Mutating an antibody Fv against a streptococcal acetyltransferase

The target is a GNAT family N-acetyltransferase from Streptococcus.

Target sequence, possibly one domain of the protein: MTIRAVTERSLPTWTLFASQVWQTKEQVLIEKFSNNEFPFEFLYYSQSEEPIAWISLSLRHDYVEGCQASPVAYLEGIFISPNYRS

Starting antibody Fv, numbered sequentially along each chain: VH: QVQLQQSGPGLVKPSQTLSLTCGISGDSVSKTLVQWNWLRQSPSRGLEWLGRTYYLNRWNNDYAVSMKSRITINPDTSRNQFSLQLNSVTPEDTAVYYCARIAREPKTDTWIDFDVWGRGTLVTVSS VL: QSVLTQPPSASGTPGQRVTISCSGSSSFSRYFSPNWYQQVPGKPPKLLIYYSDDRPSGVSDRFSGSKSGTSASLAISGLQSEDEADYYCEALDLSIYSWVFGGGTKLTVL

All structures and outcomes here are predicted by computer, and none has been checked in the lab.

The first design combines heavy R58N and heavy W111I, and it is predicted to bind worse than the start. Heavy R58 hydrogen bonds to target Q20, whereas the shorter asparagine makes no lasting contact. Heavy W111 lies against P12 and L16 on a target helix and hydrogen bonds to target T13, and isoleucine keeps only the P12 contact. Either loss could be responsible. The starting Fv remains the working design.

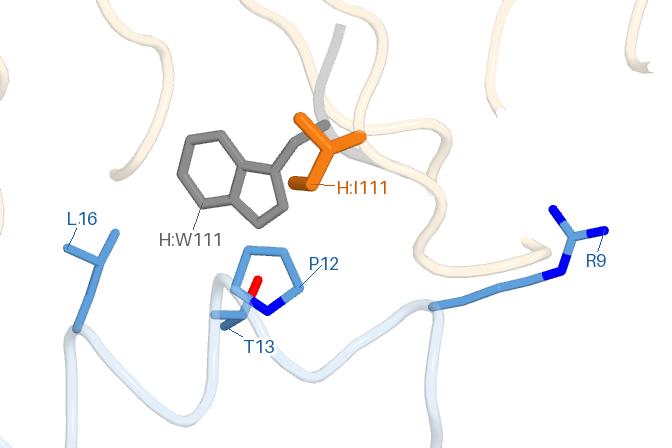
Heavy W111I beside target R9, P12, T13 and L16, with the old side chain in gray, the new one in orange and target residues in blue. Each close-up shows one of several predicted models, with close polar atoms joined by dashes; the text goes by what most predictions agree on, which may be fewer bonds.

Heavy D109N, on its own, is predicted to diminish binding sharply. The aspartate, in CDR-H3, rests against target Y45 and hydrogen bonds to it. With asparagine, the antibody cannot be placed reliably, so there are no new contacts to read. Since the two side chains are similar in shape, the negative charge is probably what matters, perhaps because target R4 is nearby.

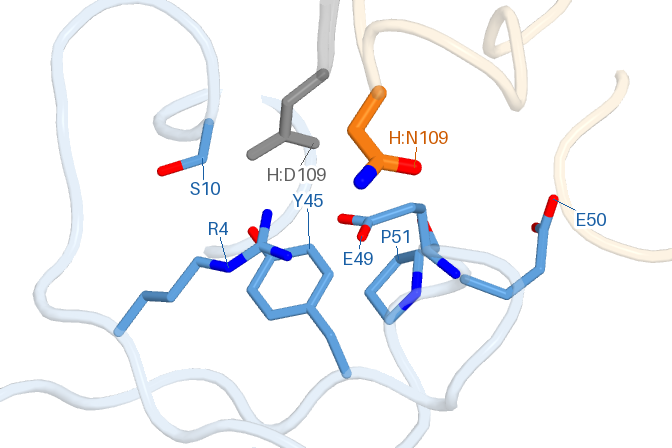
Heavy D109N laid onto the working design's pose, near target R4, S10 and Y45.

With heavy N57Y, light Y31N and light Y51P together, the design ranks worse. Tyrosine at heavy 57 still meets target Q20 and F79 but lacks the asparagine's hydrogen bond to target R85. Light 31 trades packing against target E8 and L11 for a hydrogen bond to E8. Proline at light 51 gives up the tyrosine's hold on target E8 and R9, and the salt bridge from light D54 to R9 disappears too. The losses are too scattered to blame on one mutation.

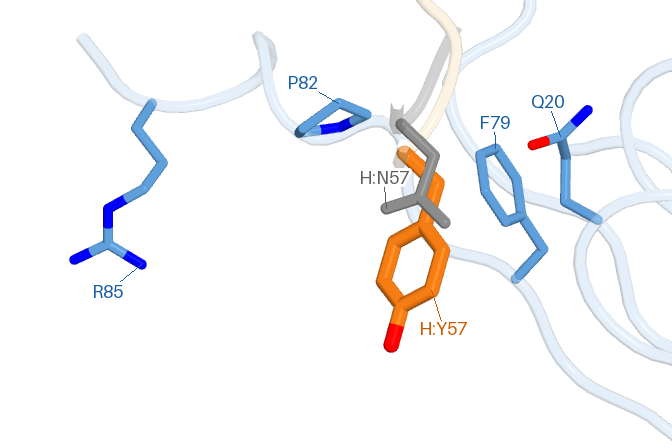
Heavy N57Y with target Q20, F79, P82 and R85.

The combination of heavy R104G, light R30Q and light D54K is predicted to bind far worse. In the working design, heavy R104 contacts target P51 and the E49 backbone, light R30 meets target S34 and N35, and light D54 pairs with target R9. The mutant has no trustworthy modelled position. A lysine facing R9 could repel it, and glycine could loosen CDR-H3, but both explanations are guesses.

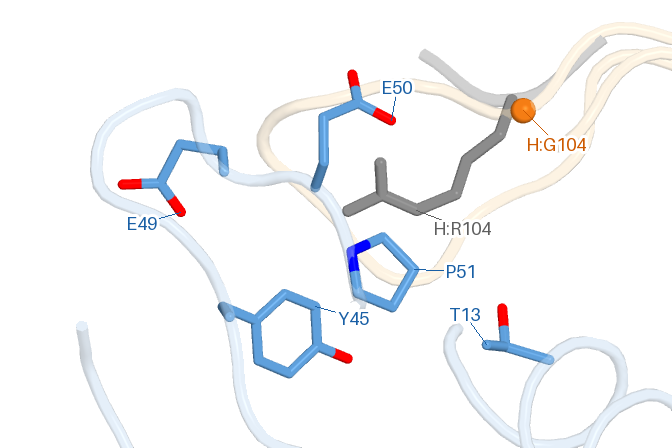
Heavy R104G laid onto the working design's pose, near target E49, E50 and P51.

Heavy R52D leaves predicted binding about the same. This charge reversal in CDR-H2 removes a salt bridge to target E26. In exchange, target K25 gains a hydrogen bond from heavy Y54 and a salt bridge with heavy D62, which no longer sits close to the like-charged E26. The gains and losses seem to cancel, and the mutation is not kept.

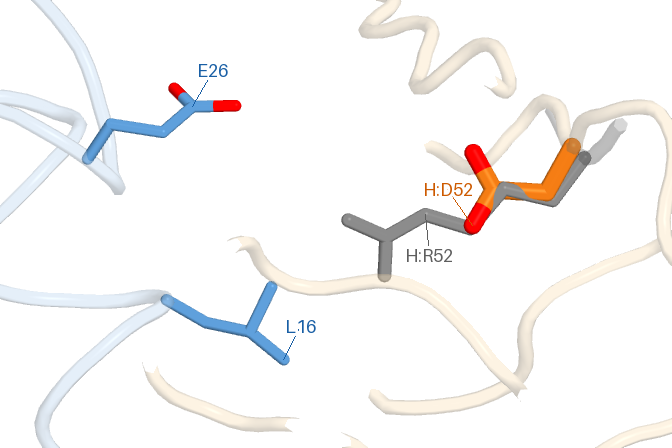
Heavy R52D with target L16 and E26.

Pairing heavy D109R with light S95Y gives a design that ranks far worse. Light S95 only grazes target Q27 beforehand, while heavy D109 bonds to target Y45. The new complex is too uncertain to interpret. Given the result for heavy D109N, the likelier culprit is the arginine, which removes the same negative charge and puts a positive one near target R4.

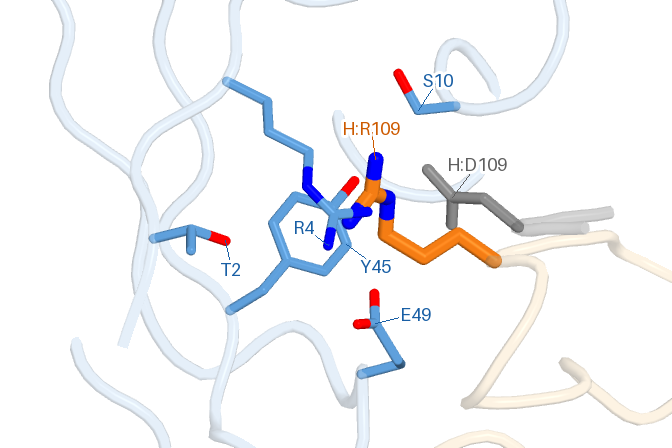
Heavy D109R laid onto the working design's pose, near target R4, Y45 and E49.

A design carrying heavy R58Q, heavy D109E and light R30T ranks about level with the working design. Glutamate preserves the contacts with target Y45 and reaches target R4 to form a salt bridge, which fits the idea that heavy 109 needs an acid. Meanwhile, heavy Q58 only brushes target Q20, and light T30 only brushes target I30 and S34, both without the arginines' hydrogen bonds. These effects may offset each other, and none of the mutations is carried forward.

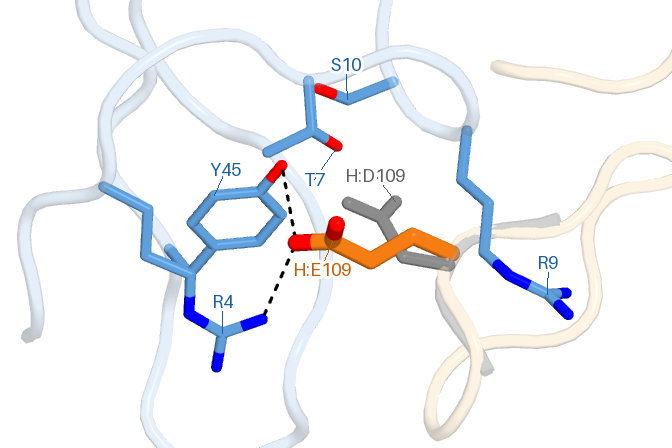
Heavy D109E with target R4, R9, S10 and Y45.

Heavy R104Y alone is predicted to boost binding. The tyrosine stays against target P51, although the arginine's hydrogen bond to the target E49 backbone is absent in this model. Around it, heavy L33 picks up target E50, heavy P106 meets E49, and a backbone hydrogen bond from heavy T108 to target R9 replaces the bond from heavy T110. Aromatic rings often sit well on proline, so tyrosine may seat CDR-H3 better, despite some packing lost at target E8 and P12. This becomes the working design.

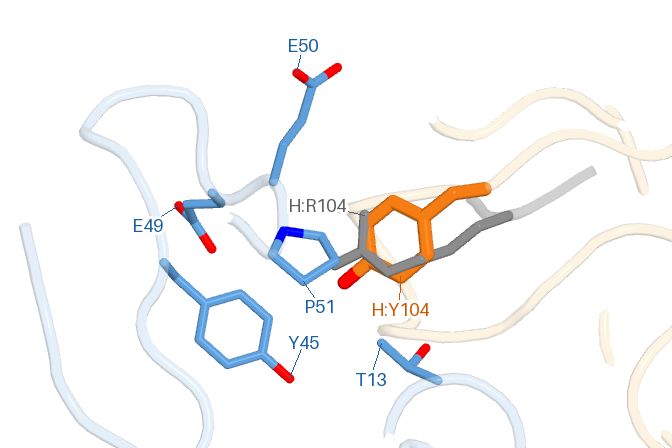
Heavy R104Y with target Y45, E49, E50 and P51.

Adding light Y51N and light L94I makes little difference to predicted binding. Light Y51 hydrogen bonds to target E8 and leans on R9, which asparagine hardly reaches. Light L94 now touches target L11, P12 and I30, and isoleucine retains only I30. A new salt bridge between heavy D109 and target R4 may compensate. The working design stays as it is.

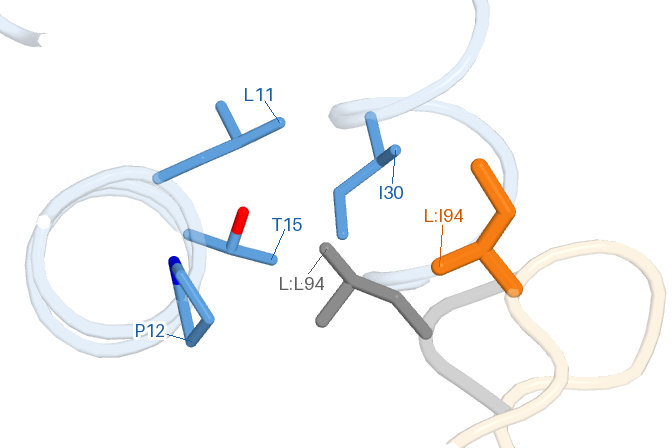
Light L94I with target L11, P12, T15 and I30.

Heavy P106V with light S95Q ranks about the same as the working design. Valine lies against target E49 as proline does. Glutamine keeps the main-chain hydrogen bond between light 95 and target Q27 and also reaches target I30. The added packing brings no clear predicted benefit, and neither mutation is kept.

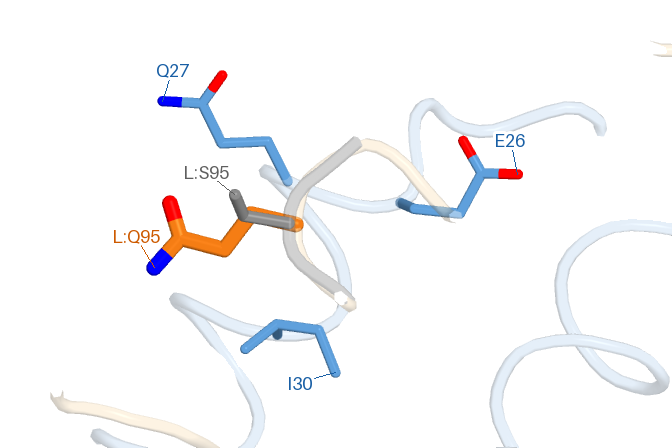
Light S95Q with target E26, Q27 and I30.

Together, heavy P106A, heavy W111Q and light S95G are predicted to diminish binding. Alanine still contacts target E49, and glycine keeps the backbone bond to target Q27 while losing the packing there. Glutamine at heavy 111 touches target P12 but gives up the tryptophan's contacts with T13 and L16. As with heavy W111I, taking an aromatic ring off this helix is a plausible cause, though neither design isolates it.

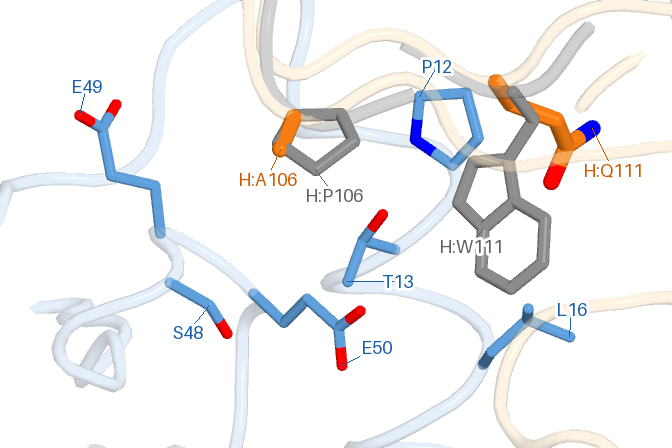
Heavy W111Q and heavy P106A with target P12, T13, L16 and E49.

Predicted binding holds roughly steady with heavy R52Y and light L94I. In the current working design, heavy R52 only skims target L16, and tyrosine is similarly loose against L16 and E26. Isoleucine at light 94 this time covers target L11, P12 and I30, just as leucine does. Little changes at the interface, and the pair is set aside.

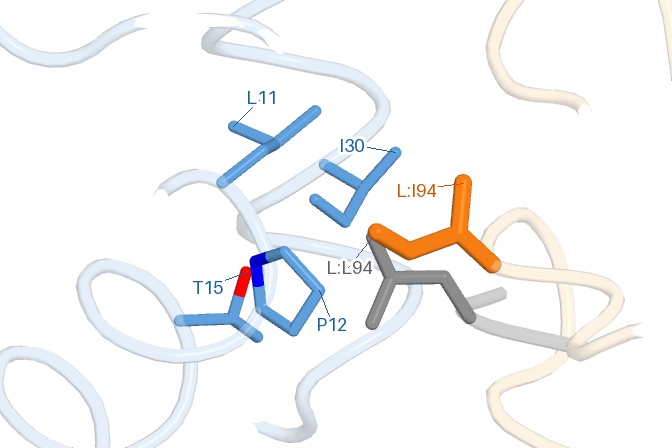
Light L94I beside target L11, P12, T15 and I30.

The design with heavy W111F and light L94T is predicted to bind better. Phenylalanine settles against target P12 and T13, without the tryptophan's hydrogen bond to T13 or its contact with L16. That suggests the ring matters more than the bond. The smaller threonine at light 94 keeps only target I30, while light Y31 takes up target L11. Heavy D109 also gains the salt bridge to target R4, and light R30 a hydrogen bond to target N35. The credit cannot be divided, and both mutations join the working design.

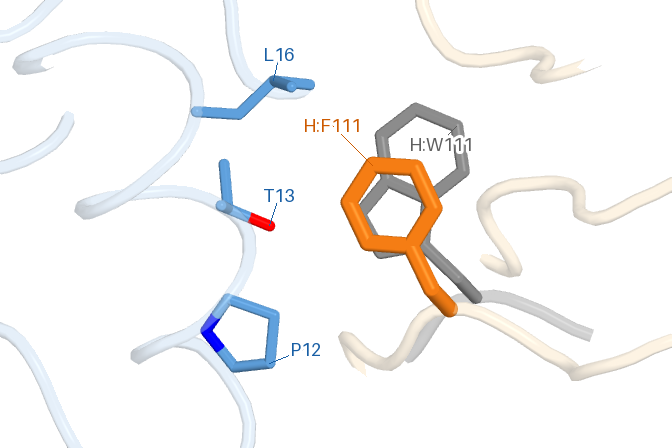
Heavy W111F with target P12, T13 and L16.

Heavy L56A, light S95K and light I96T come next, and the design ranks better. Heavy L56, in CDR-H2, contacts target L16, F17, Q20 and F79, whereas alanine reaches only Q20. Both light positions remain at the fringe of target Q27. These direct contacts do not explain the gain. Nearby, however, heavy Y55 now meets target P82, and heavy N57 adds a backbone hydrogen bond to Q20, so a smaller side chain may let the loop settle more favorably. All three mutations are carried forward.

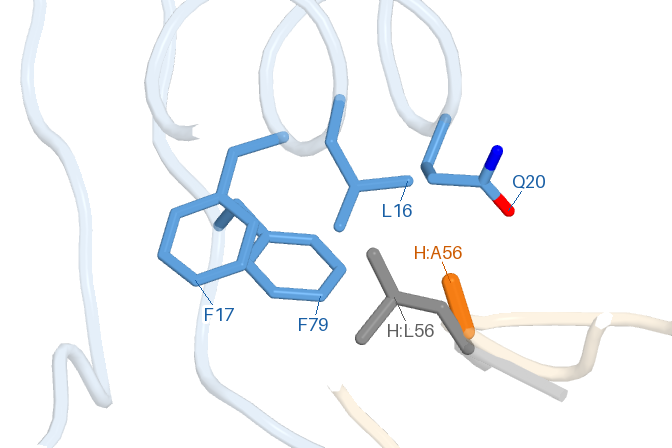
Heavy L56A with target L16, F17, Q20 and F79.

Introducing heavy T110S and light Y97R yields a design predicted to bind worse. Serine stays against target R9 but loses the threonine's hydrogen bond to its backbone. Light Y97 spreads across target T15, E26, Q27 and I30, while arginine engages only E26. It forms a salt bridge there, but heavy R52 loses its own bridge to E26, and hydrogen bonds from heavy R58 and N60 to target Q20 also go. The new charge pair seems a poor trade for the ring's broad contact, and both mutations are dropped.

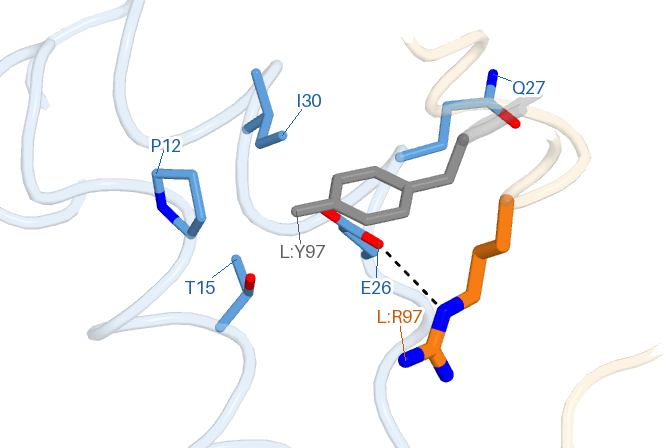
Light Y97R with target T15, E26, Q27 and I30.

The best design overall carries heavy L56A, R104Y and W111F, plus light L94T, S95K and I96T. It is predicted to bind far better than the start, and its interface is modelled with confidence.

Its sequence: VH: QVQLQQSGPGLVKPSQTLSLTCGISGDSVSKTLVQWNWLRQSPSRGLEWLGRTYYANRWNNDYAVSMKSRITINPDTSRNQFSLQLNSVTPEDTAVYYCARIAYEPKTDTFIDFDVWGRGTLVTVSS VL: QSVLTQPPSASGTPGQRVTISCSGSSSFSRYFSPNWYQQVPGKPPKLLIYYSDDRPSGVSDRFSGSKSGTSASLAISGLQSEDEADYYCEALDTKTYSWVFGGGTKLTVL

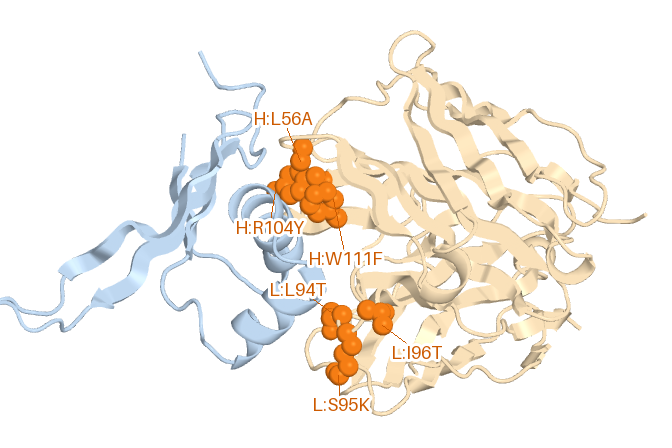
The whole final complex, with the target in pale blue, the binder in pale orange and side chains that differ from the start as orange spheres.

For this target, the predictions most clearly favor an acid at heavy 109, facing target R4 and Y45. Aspartate suits it, and glutamate appears tolerated. They also favor aromatic rings against the target's prolines: tyrosine at heavy 104 on P51 and, less certainly, phenylalanine at heavy 111 on P12 and T13.

Evidence from combined mutations supports keeping the tyrosines at light 31, 51 and 97 against the target's helices, an acid at light 54 and threonine at heavy 110 by target R9, and hydrogen-bonding side chains at heavy 57 and 58 near target R85 and Q20. Small residues at heavy 56 and light 94 accompany predicted gains, while heavy 52, heavy 106 and light 95 look more permissive.

Above all, the predictions argue against neutralizing or reversing the charge at heavy 109. They also disfavor designs that strip the ring from heavy 111 or light 97, and they give no reason to expect that an extra contact or salt bridge will by itself improve binding.